# Reviewing a minibinder against a Streptomyces SCO4402 family protein

The starting design was an 84-residue helical minibinder set against an SCO4402 family protein from Streptomyces.

Target sequence: MSEEEIRLPEMRAGVIAAVQALADGEYQRRVWIDRIYPTPGYFDDFTLTFNILEDAAILDDPYAAIGRTLASEGEATALSALSDRLVRIIQEVGAESPDGAFLASPSWNGVIEAARSALALMTR

Starting binder: MTLYDRFFENEEDQRVFEDAFVAVRIAPSPPKDVLFALISAITDITEEDFDEFFEKFNEENAEQGLLYFSLKKFLKAFEEYIDQ

Modelled complex:
Amino acid sequence: MSEEEIRLPEMRAGVIAAVQALADGEYQRRVWIDRIYPTPGYFDDFTLTFNILEDAAILDDPYAAIGRTLASEGEATALSALSDRLVRIIQEVGAESPDGAFLASPSWNGVIEAARSALALMTR
Amino acid sequence: MTLYDRFFENEEDQRVFEDAFVAVRIAPSPPKDVLFALISAITDITEEDFDEFFEKFNEENAEQGLLYFSLKKFLKAFEEYIDQ
Repeated sequence: MSEEEIRLPEMRAGVIAAVQALADGEYQRRVWIDRIYPTPGYFDDFTLTFNILEDAAILDDPYAAIGRTLASEGEATALSALSDRLVRIIQEVGAESPDGAFLASPSWNGVIEAARSALALMTR
Repeated sequence: MTLYDRFFENEEDQRVFEDAFVAVRIAPSPPKDVLFALISAITDITEEDFDEFFEKFNEENAEQGLLYFSLKKFLKAFEEYIDQ
């Protein structure tokens, strides 16, 4: 399935942006931790990024989103893996923990790698 | 089935949800008219009843601020409101 057949292309763009934020450890350190923003009025952190993915309806059953926001089974499989790791790290670290606690977790690199895999598929 | 889930049952409602998704992401605060239009797509709520709900929702969520707004959370709160 090609990108031209995506029914919700604006929602897909939101998913890609959120996945890109999860895939970039340098961005997370600069923006989420150090609060160094690229423009006035800019804001982002882990909670906002996760809420975008949750609202986009692709975390619980990404295979149901093929054709809607996802272009292939490959993208759905990659986002399923990302979703599993996000659920696990939230359980391990605690949903109310500051971003620094998530970044310090030994499981956080697995989240970054899963996000990088999904991003590579969604931006080809 | 939740109200959130109902938006994804057909393509027309999915597009309504997408419009709200975009508008909420780019606004510094949740746009009331966009949220009313979203709710009105799948319920028969009057503007007066929506205004009452929206006022209560903002009061209950004032401590977290609008920065952590989520359409899924908003729809869940509305569902709980109408089930009382």

The binder's second helix lay along target Leu8, Glu10 and Met11, placing Phe21 among target Met11, Gly14, Ile52, Asp55 and Ala56. From its first helix, Tyr4 and Phe8 reached target Ala57. Binder residues 67 to 72, a loop and the start of the fifth helix, ran from target Phe43 to Asp55 and Asp60. All structures and binding outcomes here came from prediction, with nothing measured.

## Trial 1

Tyr4→Asp in the first helix and Val22→Lys in the second sharply decreased predicted affinity. The variant could not be placed reliably. Tyr4 had hydrogen-bonded to the backbone of target Glu54, Asp55 and Ala57, while Val22 had touched target Glu10. A carboxylate may be unwelcome beside that acidic stretch, though either mutation could have been responsible.

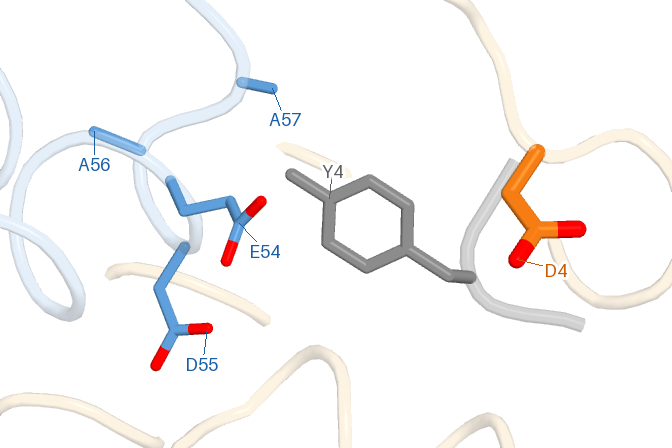
Tyr4→Asp near target Glu54 to Ala57, with the variant overlaid on the earlier pose, the old side chain gray, the new one orange and target residues blue. Dashes in these pictures mark polar contacts in a single prediction; only those that persist from model to model count as bonds in the text.

## Trial 2

With Phe17→Tyr in the second helix and Tyr68→His in the loop, predicted affinity increased. Tyr17 still lay against target Met11 and Asp55 and added a hydrogen bond to the Asp55 backbone. His68 preserved the hydrogen bond to target Asp45, reached Leu48 and bonded through its backbone to Asn51. Either gain in polar pairing could have helped, and both mutations were carried forward.

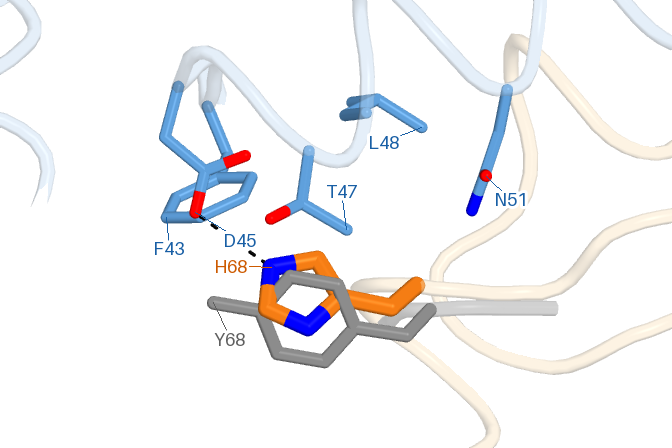
Tyr68→His beside target Asp45, Thr47, Leu48 and Asn51.

## Trial 3

Combining Glu18→His in the second helix with Leu71→Lys in the fifth brought a large decrease in predicted affinity. No dependable binding arrangement emerged. Glu18 had hydrogen-bonded to the backbone of target Glu10 and Met11, an arrangement histidine may reproduce poorly. Leu71 had bonded to target Asp55 through its backbone, so lysine there may instead have disturbed the binder's own packing.

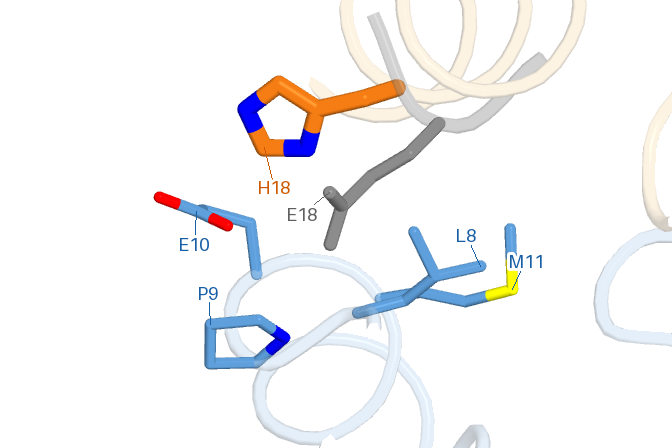
Glu18→His next to target Leu8 through Met11.

## Trial 4

Phe21→Tyr in the second helix and Phe69→His in the loop decreased predicted affinity. Tyr21 kept its neighbors and gained a hydrogen bond to the backbone of target Ile52, while position 69 still only grazed target Asn51. Binder Ser70, however, lost its bond to target Asp55. Burying a hydroxyl in a largely nonpolar pocket may have cost more than it returned.

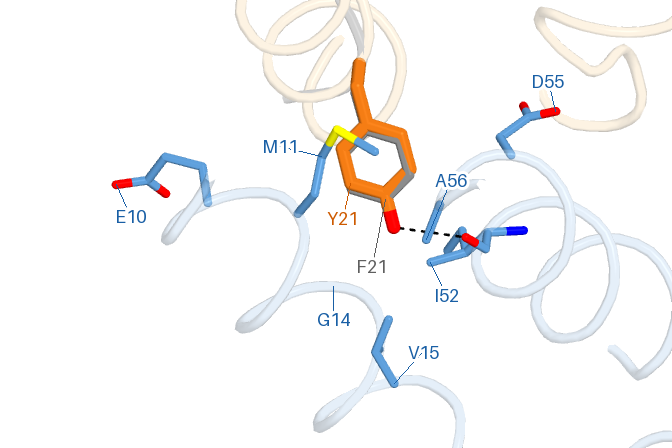
Phe21→Tyr among target Met11, Gly14, Ile52, Asp55 and Ala56.

## Trial 5

Predicted affinity held about steady after Glu18→Asp and the loop mutation Leu67→Ala, and neither was kept. The shorter Asp18 retained the backbone bond to target Met11 but lost that to Glu10, whose like charge lay close by. Ala67 still touched target Phe43, suggesting that this contact needed little bulk.

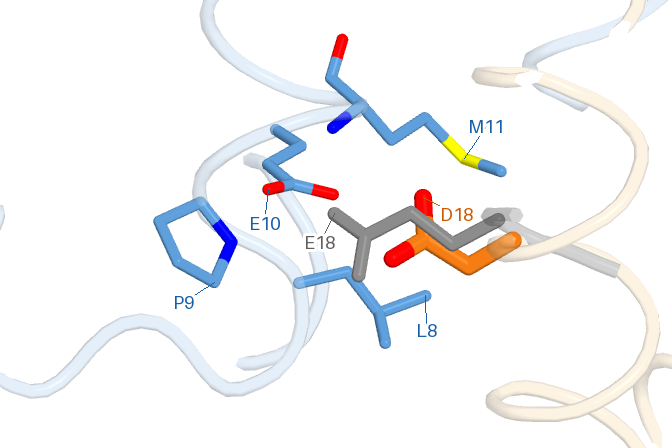
Glu18→Asp alongside target Leu8, Glu10 and Met11.

## Trial 6

Phe8→Tyr in the first helix, paired with Lys72→Phe in the fifth, gave a decrease in predicted affinity. Tyr8 stayed against target Ala57 and Arg68 but left Met11. Phe72 rested on target Glu54 and could not replace lysine's salt bridge to Asp60. Binder Glu11 also lost its salt bridge to target Arg7. Weaker nonpolar contact and lost charge pairing were both plausible causes.

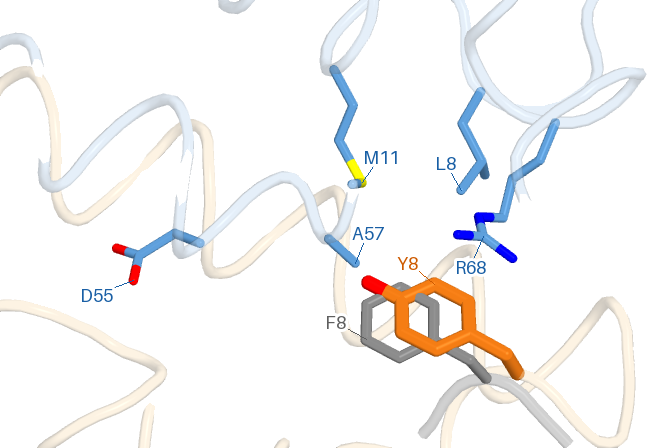
Phe8→Tyr near target Met11, Ala57 and Arg68.

## Trial 7

Two second-helix mutations, Tyr17→Gln and Phe21→Leu, decreased predicted affinity steeply. The model gave no trustworthy placement for this variant. Both rings had covered target Met11 and Asp55, so removing them together probably stripped much of the nonpolar surface from the middle of the interface.

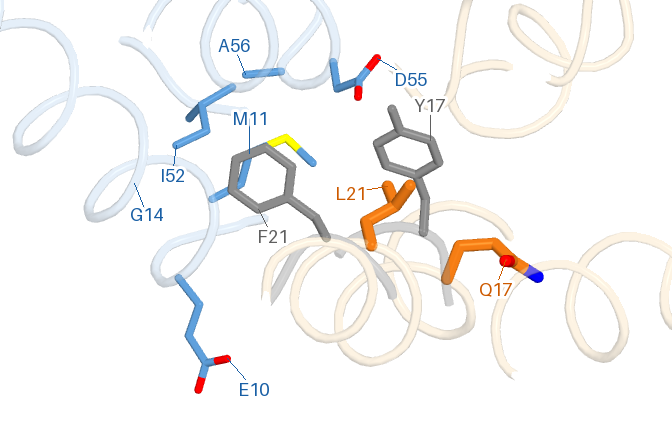
Phe21→Leu and Tyr17→Gln facing target Met11, Ile52 and Asp55.

## Trial 8

When Phe21→Met was combined with Phe69→Lys, predicted affinity decreased. Met21 reached target Met11 and Asp55 but no longer Gly14, Ile52 or Ala56, so a flexible chain apparently filled the pocket less well than a ring. Lys69 gained contact with target Leu48, while binder Leu67 and His68 lost their packing against target Phe43 and Asp45, respectively.

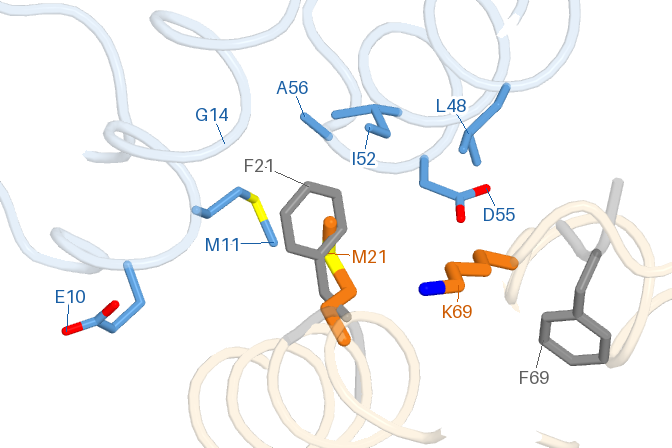
Phe21→Met and Phe69→Lys with target Met11, Leu48, Ile52 and Asp55.

## Trial 9

Gln14→Pro and Glu18→Tyr, both in the second helix, produced a large decrease in predicted affinity. Pro14 gave up contact with target Leu8 and only brushed Arg68. Tyr18 hydrogen-bonded to target Glu10 but lost the Met11 backbone bond, and binder Glu11 parted from target Arg7. Proline, lacking a backbone amide hydrogen, may also have strained the helix.

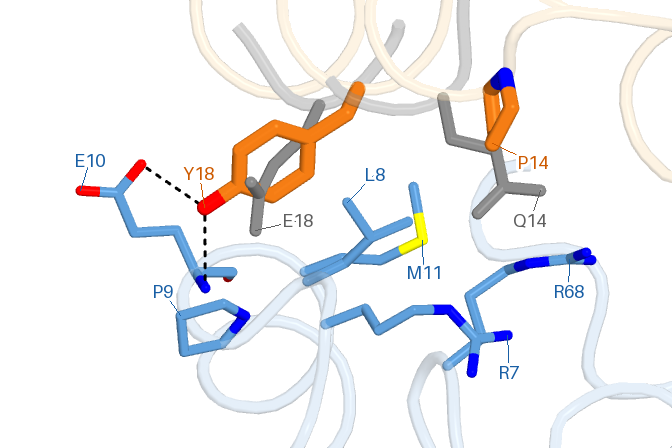
Glu18→Tyr and Gln14→Pro near target Arg7 through Met11 and Arg68.

## Trial 10

Predicted affinity decreased greatly with Tyr4→Asp and the loop mutation Ser70→Asp. The binder's position became uncertain. Tyr4 had lain against target Ala57, and Ser70 had donated a hydrogen bond to target Asp55, which a charged aspartate cannot do. Both mutations added negative charge opposite an acidic surface, making repulsion a likely explanation.

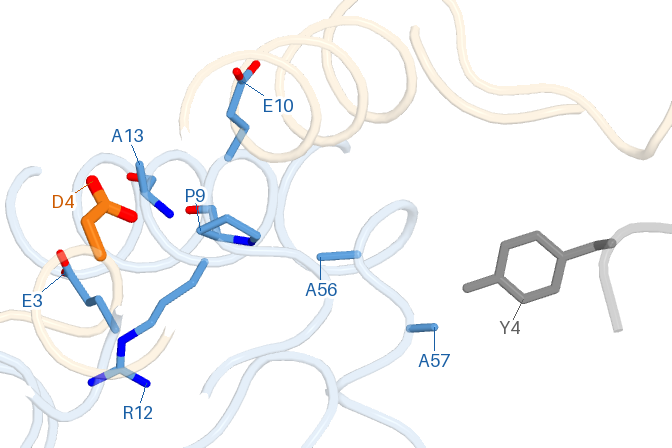
Tyr4→Asp, with the variant overlaid on the earlier pose, shown with target residues including Glu10, Ala56 and Ala57.

## Trial 11

Tyr4→Phe, together with Arg25→Gln in the second helix, increased predicted affinity. Phe4 gave up the hydrogen bonds to the target backbone at Glu54 and Ala57 and lay against Asp55 and Ala57. Gln25 settled onto target Ile52, which arginine had only skimmed. Closer packing may have outweighed the lost bonds and the new proximity of binder Glu18 and Asp19 to target Glu10's like charge. Both mutations joined the best design so far.

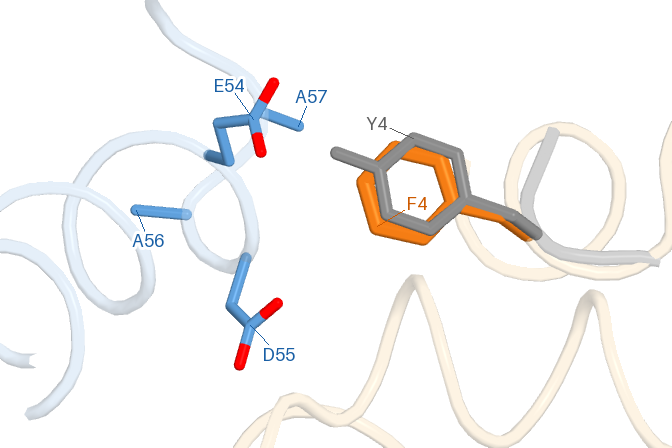
Tyr4→Phe beside target Glu54 through Ala57.

## Trial 12

Glu11→Leu in the second helix and Gln64→Lys in the fourth left predicted affinity essentially unchanged, and were not adopted. Leu11 stayed against target Arg7 without the salt bridge, and position 64 made no lasting target contact with either side chain. The ion pair seemed dispensable, perhaps because leucine could lean on arginine's aliphatic stem.

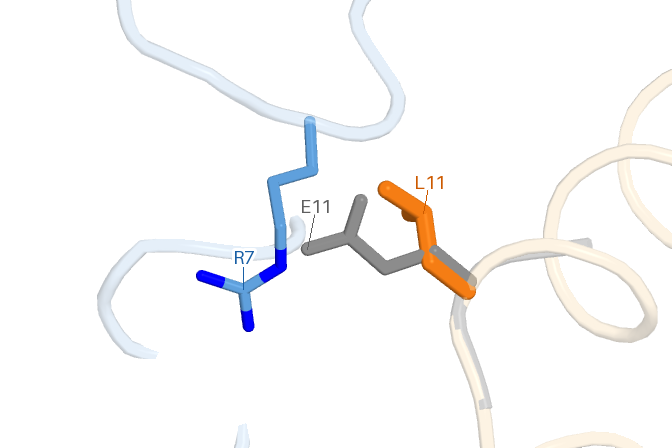
Glu11→Leu next to target Arg7.

## Trial 13

Pairing Glu11→Leu with Lys73→Arg in the fifth helix decreased predicted affinity. Leu11 behaved as before, but Arg73 lost lysine's hydrogen bond to target Asn51 and found no stable replacement. Binder Ser70 also lost its bond to target Asp55, and binder His68 packed against target Phe43 instead of Asp45. Since Leu11 had been tolerated, the bulkier arginine was the likelier cause.

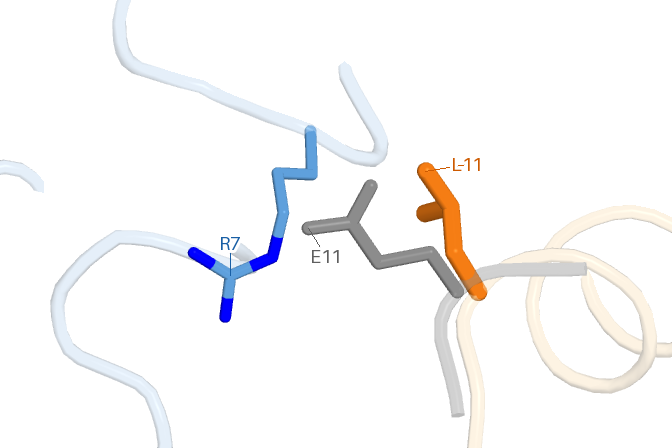
Glu11→Leu facing target Arg7.

## Trial 14

Gln64→Lys with Leu67→Lys made no appreciable difference to predicted affinity, so the best design so far stood. Position 64 again stayed clear of the target. Lys67 rested against target Phe43, where leucine had only lightly touched Phe43 and Leu48. As with alanine earlier, this peripheral position appeared accommodating.

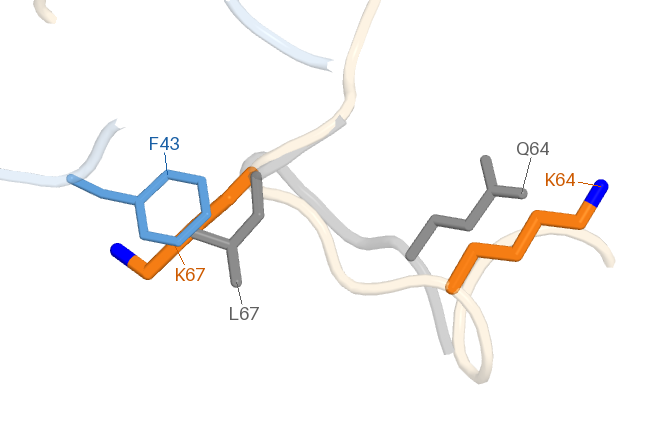
Leu67→Lys and Gln64→Lys, shown with target Phe43.

## Trial 15

After Glu18→Tyr and Ser70→Tyr, predicted affinity decreased markedly. Tyr18 again lacked the backbone bond to target Met11, and binder Glu11 again separated from target Arg7. Tyr70 spread over target Asn51, Glu54 and Asp55 but lost serine's hydrogen bond to Asp55. Large rings apparently made poor substitutes for well-placed polar groups, though their separate effects were unknown.

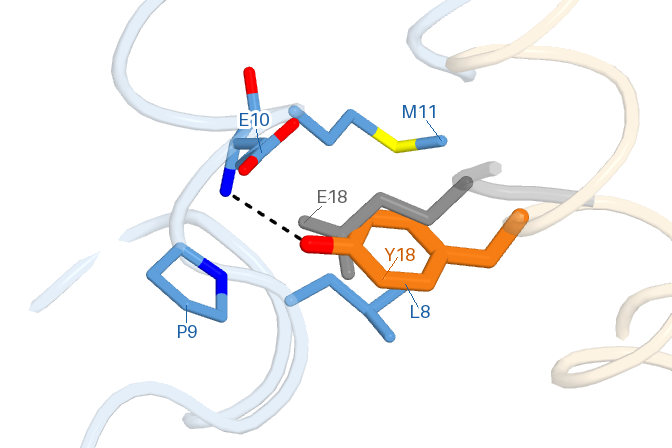
Glu18→Tyr against target Leu8, Glu10 and Met11.

## Trial 16

Phe4→Tyr and His68→Asp led to a decrease in predicted affinity. Tyr4 recovered its bonds to the backbone of target Glu54 and Ala57 but no longer lay against Asp55. Asp68 lost the bonds to target Asp45 and Asn51, perhaps repelled by Asp45. The loop's surroundings loosened too, as binder Ser70 and Lys73 lost their bonds to target Asp55 and Asn51, respectively.

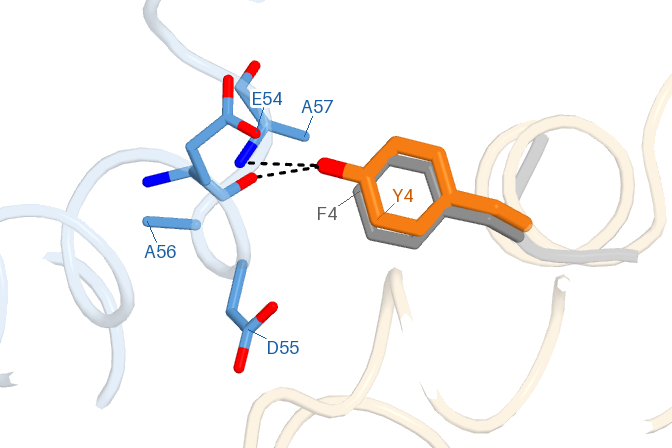
Phe4→Tyr near target Glu54, Asp55 and Ala57.

## Trial 17

Predicted affinity decreased with Phe4→Tyr and Glu11→Asn. Tyr4 bonded to the target backbone and this time kept contact with Asp55, so its own contacts did not explain the decline. Asn11 hardly reached target Arg7, offering neither glutamate's charge nor leucine's packing, and binder Lys73 lost its bond to target Asn51.

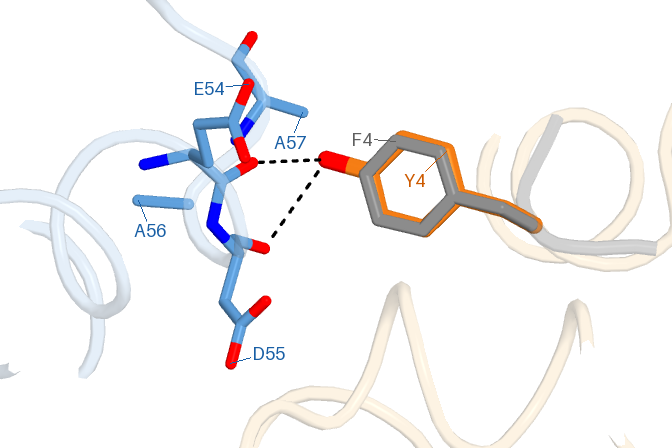
Phe4→Tyr alongside target Glu54 through Ala57.

## Trial 18

Phe8→Ala and Leu67→Ile caused a large decrease in predicted affinity. Ala8 lost the ring's contacts with target Met11, Ala57 and Arg68. Binder Phe4 shifted from target Asp55 toward Leu8 and Arg68, and binder Glu11 lost hold of target Arg7. Ile67 touched target Phe43, as tolerated substitutions had, so the missing ring was the more probable cause.

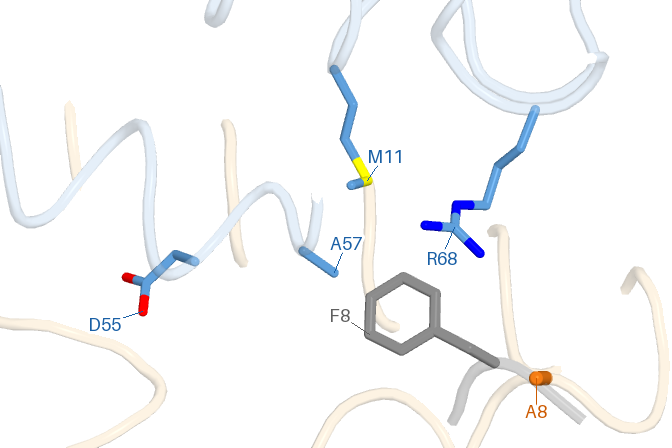
Phe8→Ala opposite target Met11, Ala57 and Arg68.

## The final design and what the predictions favor

The best design overall came from trial 11. It carried Tyr4→Phe, Phe17→Tyr, Arg25→Gln and Tyr68→His, and its predicted affinity was far higher than the starting design's, with a confidently modelled interface.

Final binder: MTLFDRFFENEEDQRVYEDAFVAVQIAPSPPKDVLFALISAITDITEEDFDEFFEKFNEENAEQGLLHFSLKKFLKAFEEYIDQ

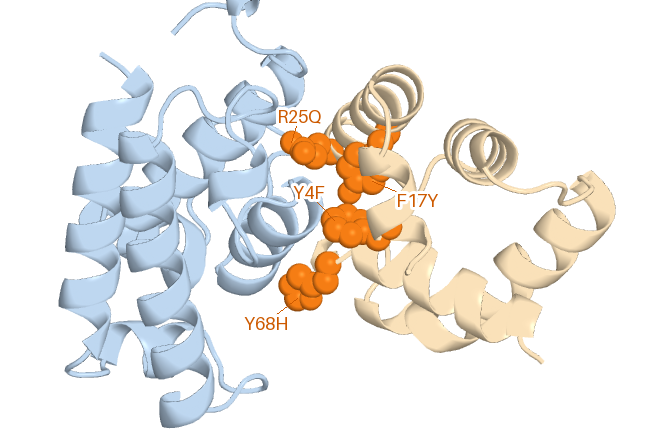
The whole final complex, with the target pale blue, the binder pale orange and side chains that differ from the start shown as orange spheres.

Because mutations came in pairs, preferences at single positions remain inferences. The predictions favored an aromatic cluster over target Met11, Ile52, Asp55 and Ala57, with phenylalanine at binder positions 4, 8 and 21 and tyrosine at 17, where a hydroxyl could reach the target backbone. Binder Gln25 added contact with target Ile52.

Around that cluster they favored well-fitted polar groups: an acid at binder position 18 for the backbone of target Glu10 and Met11, His68 for target Asp45 and Asn51, a small Ser70 for target Asp55, and Lys72 and Lys73 for target Asp60 and Asn51. Binder position 11 accepted glutamate or leucine against target Arg7, while 64 and 67 looked permissive.

The predictions argued against shrinking the central rings, adding hydroxyls at binder positions 8 or 21, placing rings at 18 or 70, putting proline in the second helix, and introducing aspartate at 4, 68 or 70, opposite the target's own acidic residues.